# Substitutions in a minibinder against a Thermophile Cytochrome c Family Protein

The target is a mono/diheme cytochrome c family protein from Inmirania thermothiophila.

Target sequence: MGYMDTGGRHVTIRSLLAALALAGAWTAAAATELRSDFARVMRGARVFQQHCAACHGRTAQGSPDWRRRGPDGRFPPPPLDGSGHAWHHPTAVLREVIREGTVKDGGGMPAWKGRLDEGQIDDVIAWIQSRWPEPVYRRWQEIERRSGRR

Starting binder sequence: MEMTPEERAREFKFMLDQLLGMKNPYAFRALKQLLEKFPEYKEEIEKAYEKIKEKIPRRERREEEEEEE

Co-folded model of the target and the binder:
């Protein structure tokens, strides 16, 4: 073990550990943000598995031919993993879509208001957004920022 | 209320699985939280960091994000 090593070879995990060990106010703010962010995603994962994965797939990949109406005249479950259209919307729009469902718009998703509380809806949205590839996530962040809905 | 070692292992596995599915820089913040909560799994978390780093160029995205602010 190289205890005299000053190089960046140790920067990966050691840098993360050092950041967590820094002065209280900065460390406390970082810990609060991390705990809130990841805890929300973890709760969202459970909501998704219990209520959404049967239709959208365990990895949110959606149905293979999701762009076309199926035999029942309705659009199949779209992907929510960043390969579909979900990332085009700010969080407030996603919340409304989950709340109201898509049946009135030709989809097959039922309304979730009254079945999931608002916290669960926000939790599952956070999980969905955590699945988006970096380029998609960055573009969505710009959309979210411009919507003014924080 | 303390979790048993078996409960901690199950929770760690679930959280690690969710973290490994992340494809954006949020994963690096999640790594810090996971290490804080489960220091006994440091080696597994290091392996996860290496996998995520391959998918998400952290240095490049952080620099761009910080410069925009």
């Amino acid at each position: 073990m190289g205890y005299m090593d000053t190089g960046g070879r140790h920067v990966t995990i050691r840098s993360l550990l050092a950041a967590l060990a820094l002065a209280g106010a900065w460390t406390a703010a970082a810990a609060t943000e991390l705990r809130s962010d990841f805890a929300r995603v973890m709760r969202g994962a459970r909501v998704f598995q219990q209520h959404c994965a049967a239709c959208h797939g365990r990895t949110a990949q959606g149905s293979p031919d999701w762009r076309r109406r199926g035999p029942d005249g309705r659009f199949p479950p779209p992907p929510l993993d960043g390969s579909g259209h979900a990332w085009h919307h700010p969080t407030a729009v996603l919340r409304e879509v989950i709340r109201e469902g898509t049946v009135k718009d030709g989809g097959g998703m039922p309304a979730w208001k009254g079945r999931l509380d608002e916290g669960q809806i926000d939790d599952v949205i956070a999980w969905i957004q955590s699945r988006w590839p970096e380029p998609v996530y960055r573009r969505w962040q710009e959309i979210e920022r411009r919507s003014g809905r924080r | 209320m303390e979790m048993t070692p078996e409960e901690r292992a199950r929770e760690f596995k679930f959280m690690l699985d969710q973290l490994l599915g992340m494809k954006n820089p949020y994963a690096f913040r999640a790594l810090k939280q996971l290490l804080e909560k489960f220091p006994e799994y440091k080696e597994e978390i290091e392996k996860a960091y290496e996998k995520i780093k391959e998918k998400i160029p952290r240095r490049e995205r952080r620099e761009e994000e910080e410069e925009e602010e």

All structures and changes in binding described here come from computation, not from experiment.

## 1. Y49F

Y49F is predicted to leave binding essentially unchanged, so the starting design remains the template. In helix 3 of the binder, Y49 rests against the target's T12 and L16. Phenylalanine keeps the ring and drops the hydroxyl, but holds no consistent contact with the target. This suggests that those contacts contribute little.

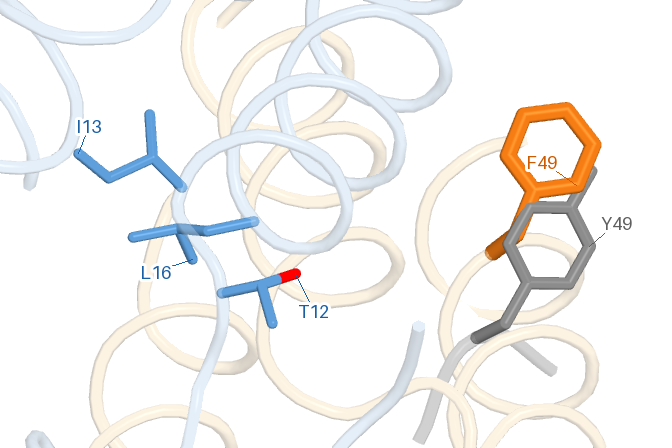
Y49F beside target T12, I13 and L16, with the old side chain in gray, the new one in orange and target residues in blue. Throughout, dashed lines are the polar contacts of just the one model drawn; the text follows the consensus of the predictions, so the two can differ.

## 2. Q18G, N24K and R29W

Together, Q18G, N24K and R29W are predicted to weaken binding severely. In the template, binder Q18 (helix 1) hydrogen-bonds to target W127, N24 (the following loop) to the backbone of target S130 and W132, and R29 (helix 2) forms a salt bridge with target D37. The variant cannot be placed reliably on the target. Replacing all these polar side chains at once may be too much, but no single substitution can be blamed.

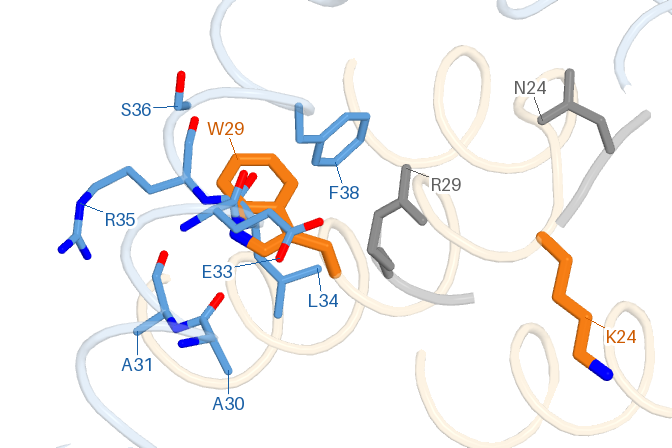
R29W and N24K, with the variant laid onto the earlier pose, near target residues including L34, R35 and F38.

## 3. Q18N

Q18N is predicted to strengthen binding and becomes the template. Asparagine keeps glutamine's amide on a side chain one carbon shorter. It preserves the contact with target M42, the hydrogen bond to W127 and the backbone hydrogen bond to R131, while giving up target A45. Since it gains no partner, the contacts don't fully explain the result. The binder does move, and the shorter amide may let it settle better.

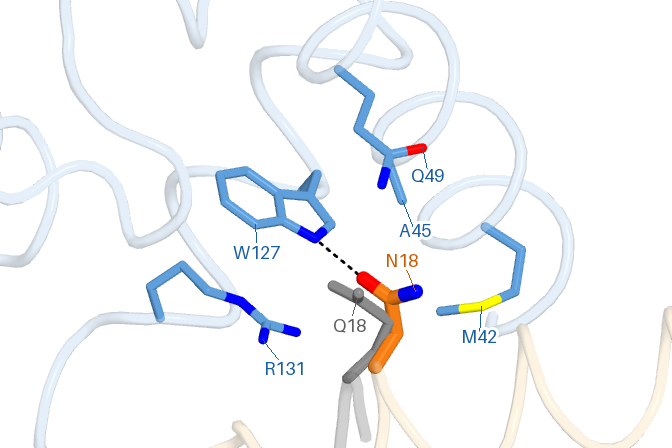
Q18N with target M42, A45, Q49, W127 and R131.

## 4. Y26K

Predicted binding holds level with Y26K, which is not kept. In the current template, Y26 near the start of binder helix 2 only grazes target L34 and Y137. Lysine forms a salt bridge with target D37 and leans on Y137, while binder M22 loses target F38. The new charge pair brings no net benefit, perhaps because it competes with water.

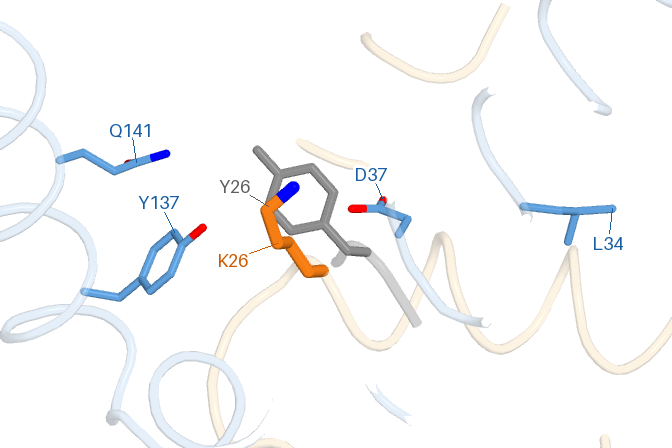
Y26K with target L34, D37, Y137 and Q141.

## 5. A30I

A30I is predicted to weaken binding and is dropped. Alanine and isoleucine at this helix 2 position both touch only target F38, so the extra bulk finds no new partner. As the binder readjusts, its R29 gains target L34, but its F14 leaves target M42, and its L19 and M22 leave F38. Isoleucine branches right beside the backbone, and that shape may fit poorly here.

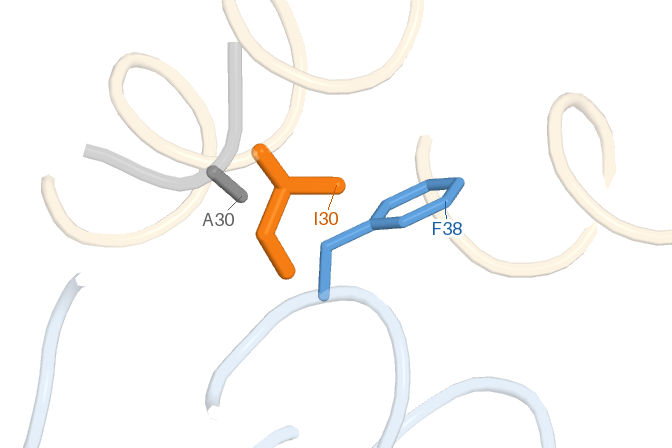
A30I against target F38.

## 6. M15I, R29L and L34V

The combination of M15I, R29L and L34V has no clear predicted effect on binding, and the template stands. Binder I15 still meets target F38 and M42, and binder V34 still meets F38, so branched hydrophobic residues can preserve these contacts. Binder R29 has no lasting partner in the template, whereas L29 reaches target G24. The binder also picks up target L20, A23 and T27, but loses M22's contact with F38 and Q33's hydrogen bond to the F38 backbone. Gains and losses may cancel.

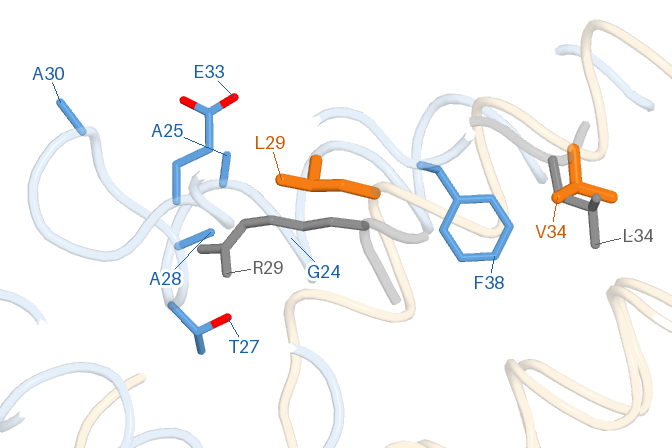
R29L and L34V near target residues including G24, T27 and F38.

## 7. Q33K

With Q33K, binding is predicted to stay about the same, and the substitution is left behind. Q33 in binder helix 2 lies against target F38 and hydrogen-bonds to its backbone. Lysine loses the bond but keeps the contact, probably through its carbon chain. Binder F14 also slips off target M42, and M22 off F38. None of these lost interactions appears essential.

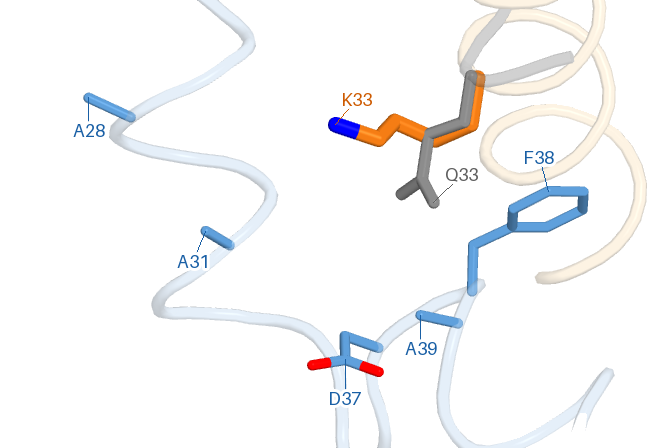
Q33K near target D37, F38 and A39.

## 8. N18F, M22Y and Y26S

Weaker binding is predicted for N18F, M22Y and Y26S together, so none is carried forward. Binder F18 covers target M42 and A45 but cannot hydrogen-bond to W127, and its backbone bond to R131 goes too. In the binder's loop, Y22 extends methionine's contact with target F38 to V41 and S130, while binder S26 only brushes target Y137. The salt bridge from binder E11 to target R46 also breaks. New hydrophobic contact apparently fails to repay the polar losses, though the substitutions cannot be separated.

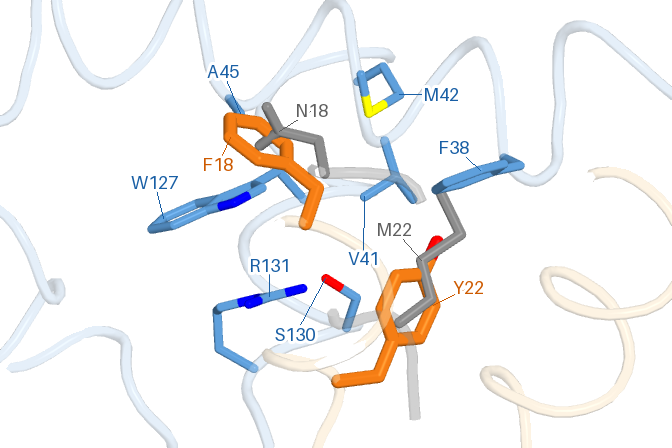
N18F and M22Y with target residues including F38, V41, M42 and W127.

## 9. L34M

L34M lowers the predicted binding strength and is discarded. Leucine and methionine at this position in binder helix 2 both contact target F38. The visible difference is farther away, where binder N24 loses its hydrogen bond to the backbone of target S130. The longer, more flexible methionine may seat the helix differently and disturb the loop.

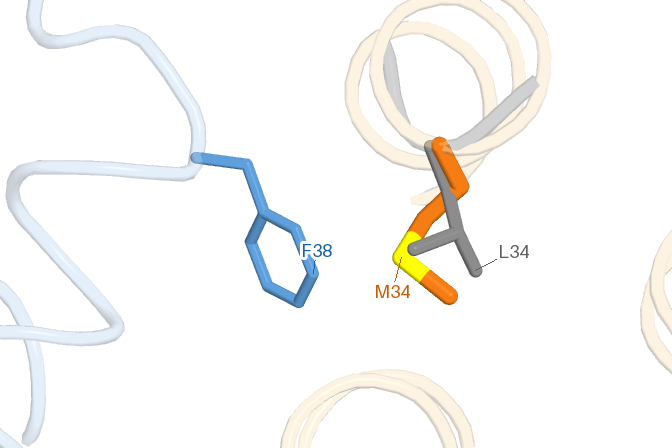
L34M beside target F38, with the old binder laid onto the new pose.

## 10. K32Q

K32Q is predicted neither to strengthen nor to weaken binding, and is not adopted. K32 in binder helix 2 only skims target L20, and glutamine finds no regular partner. With so little contact, the positive charge seems dispensable.

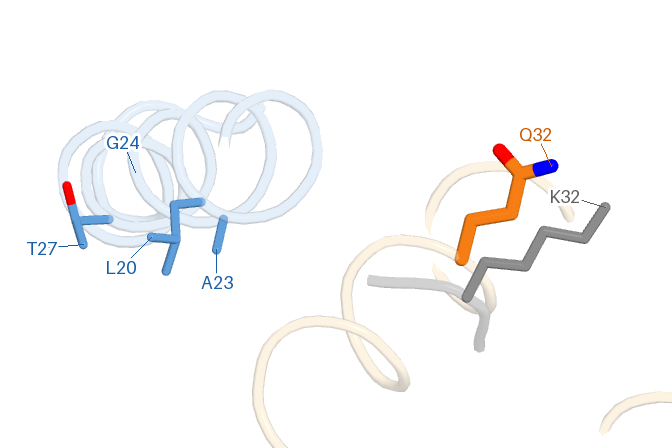
K32Q near target L20, A23, G24 and T27.

## 11. E11Q, N18R and E68D

A large loss of binding is predicted when E11Q, N18R and E68D are combined, and the template is retained. E11Q removes the charge that pairs binder helix 1 with target R46. N18R puts a long, positive side chain where a small amide bonds to target W127, close to target R131. Binder E68, in the tail, has no persistent contact. No dependable bound structure emerges, so crowding and unfavorable charge around helix 1 are only plausible explanations.

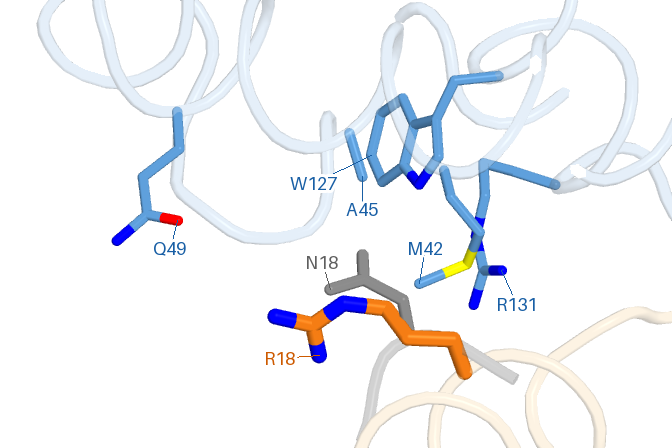
N18R with target M42, A45, Q49, W127 and R131.

## 12. A30F

A30F is predicted to strengthen binding greatly, making it the new template. Where alanine touches only target F38, the phenylalanine ring spreads over D37, F38 and V41. Binder R29 gains target L34, and binder Q33 gains target R35.

Compare A30I: both substitutions add hydrophobic bulk, and both cost the binder its F14 contact with target M42 and its M22 contact with F38. Only phenylalanine reaches new target residues, and it leaves binder L19 on F38. The likely lesson is that this site needs the reach and flat shape of a ring.

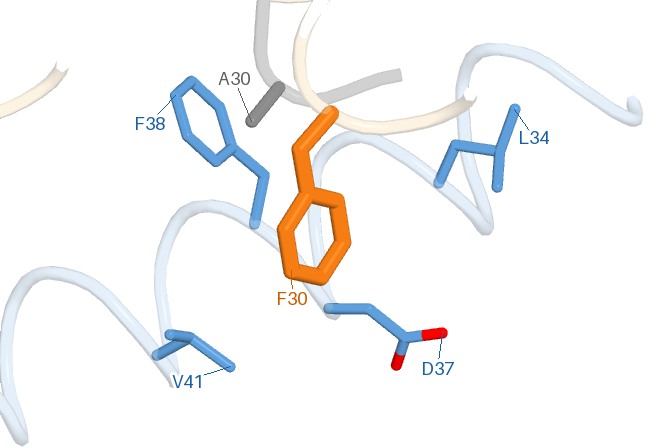
A30F with target L34, D37, F38 and V41.

## 13. M22A

Predicted binding falls sharply with M22A, so methionine stays. Both residues make only glancing contact from the binder's loop to target S130 and R131, and direct contacts do not explain so large a drop. The binder moves, and its N24 and E60 lose touch with target E134. Methionine may support the loop's shape in a way alanine cannot.

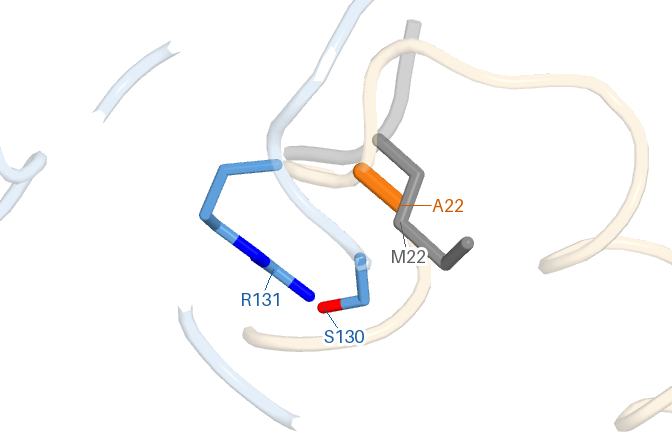
M22A near target S130 and R131.

## 14. R59L

R59L makes little difference to predicted binding and is set aside. Neither arginine nor leucine at this helix 4 position engages the target consistently. Some contacts are rearranged, with binder Y26 taking up target L34 as R29 and Q33 release it, apparently an even trade.

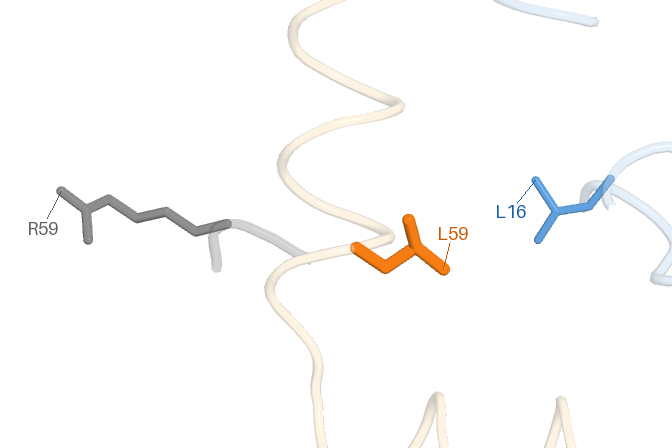
R59L and target L16, with the old binder laid onto the new pose.

## 15. K23R, P25S and E63Y

K23R, P25S and E63Y are jointly predicted to weaken binding, leaving the template as it is. Binder K23 lies against target P133 and pairs backbones with E134. R23 instead hydrogen-bonds to the backbone of target Q129, S130 and W132. Binder S25 hydrogen-bonds to target E134, which proline simply rests on, and Y63 removes a negative charge near E134.

That sounds attractive, but binder N18 loses its backbone bond to target R131, L19 loses F38, and N24 loses its bond to S130. The loop seems to acquire new bonds at the expense of existing ones, possibly because proline no longer stiffens the start of helix 2.

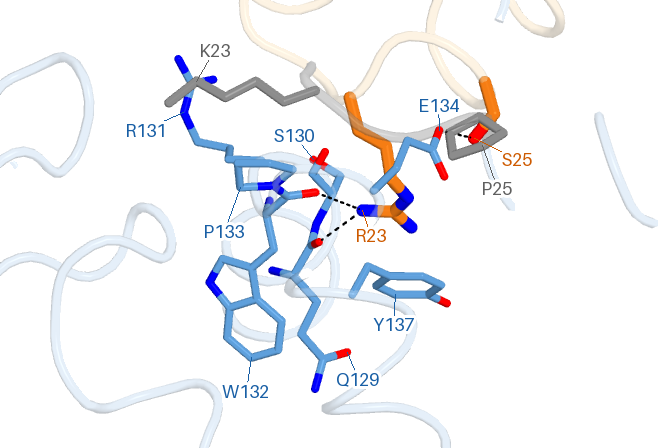
K23R and P25S along target Q129 to E134, and Y137.

## 16. K23R, Q33V and E64G

The set K23R, Q33V and E64G is predicted to strengthen binding, and all three enter the template. This time, with binder P25 in place, R23 keeps lysine's contacts with target P133 and E134 and adds hydrogen bonds to the backbone of target D81 and R131. Binder V33 gives up glutamine's hydrogen bonds but stays against target L34 and F38, a hydrophobic surface that suits valine. G64 removes a faint contact between helix 4 and target R138.

Elsewhere, binder L19 gains target M42, E36 gains R35, and K37 gains F38. A closer fit of both helices may account for the improvement, but no one substitution can take the credit.

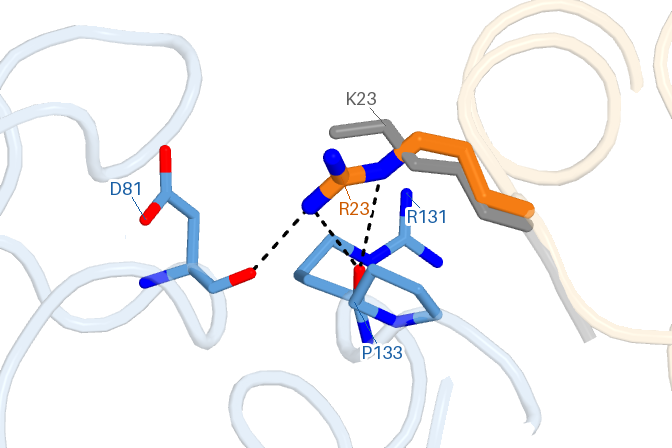
K23R with target D81, R131 and P133.

## 17. R23K, E36D and E63N

Binding is predicted to be much the same after R23K, E36D and E63N, so the template is unchanged. Binder K23 keeps target P133 but loses the hydrogen bonds to D81, R131 and E134. The shorter D36 in helix 2 no longer forms a salt bridge with target R35, and binder position 63 is free of the target before and after. The result argues against the arginine's bonds or that salt bridge being the main source of the previous gain.

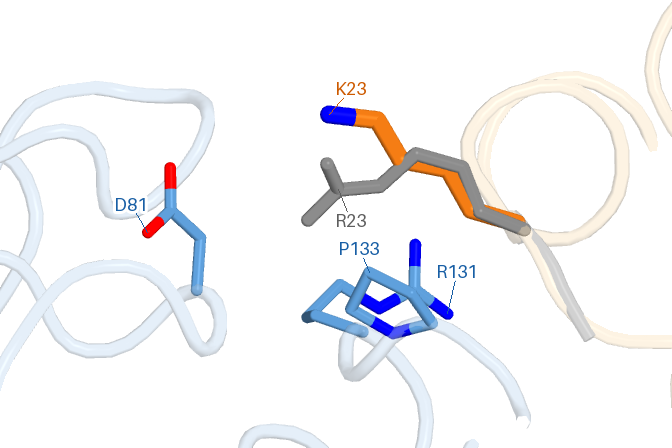
R23K with target D81, R131 and P133.

## 18. E60P

E60P leaves predicted binding about where it is and is not kept. Neither residue at this position in binder helix 4 maintains contact with the target. Proline usually disrupts a helix, so the tolerance suggests that this stretch matters little to the interface.

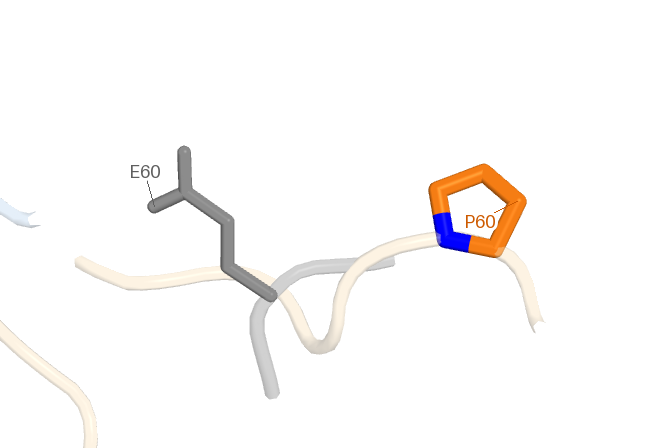
E60P, with the old binder laid onto the new pose and no target residue close enough to draw.

## What the predictions favor

The best design is design 16, which carries Q18N, K23R, A30F, Q33V and E64G. It has a confidently modelled interface and is predicted to bind far more strongly than the starting design.

Final binder sequence: MEMTPEERAREFKFMLDNLLGMRNPYAFRFLKVLLEKFPEYKEEIEKAYEKIKEKIPRRERREGEEEEE

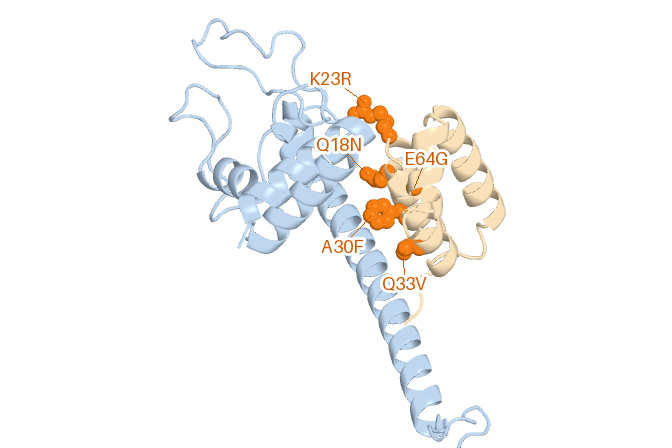
The final complex, with the target in pale blue, the binder in pale orange and side chains that differ from the start as orange spheres.

The predictions favor hydrophobic coverage of target L34, F38, V41 and M42, supplied by binder M15, L19, F30, V33 and L34. The clearest preference is for an aromatic ring at binder position 30, and leucine does better than methionine at 34.

Beside that patch, they favor a short amide at binder position 18 to hydrogen-bond with target W127. The best design also keeps binder E11 opposite target R46, and N24 and P25 along target S130 to E134, although these are only ever changed in combinations. Binder M22 is worth preserving despite its sparse contacts, while position 23 accepts lysine or arginine.

The things to avoid are isoleucine at binder position 30, alanine at 22, and combinations that remove the amide at 18 or disturb N24's hydrogen bonds. The substitutions tried at binder positions 32, 49, 59 and 60 offer no predicted gain, and neither does an extra salt bridge from position 26.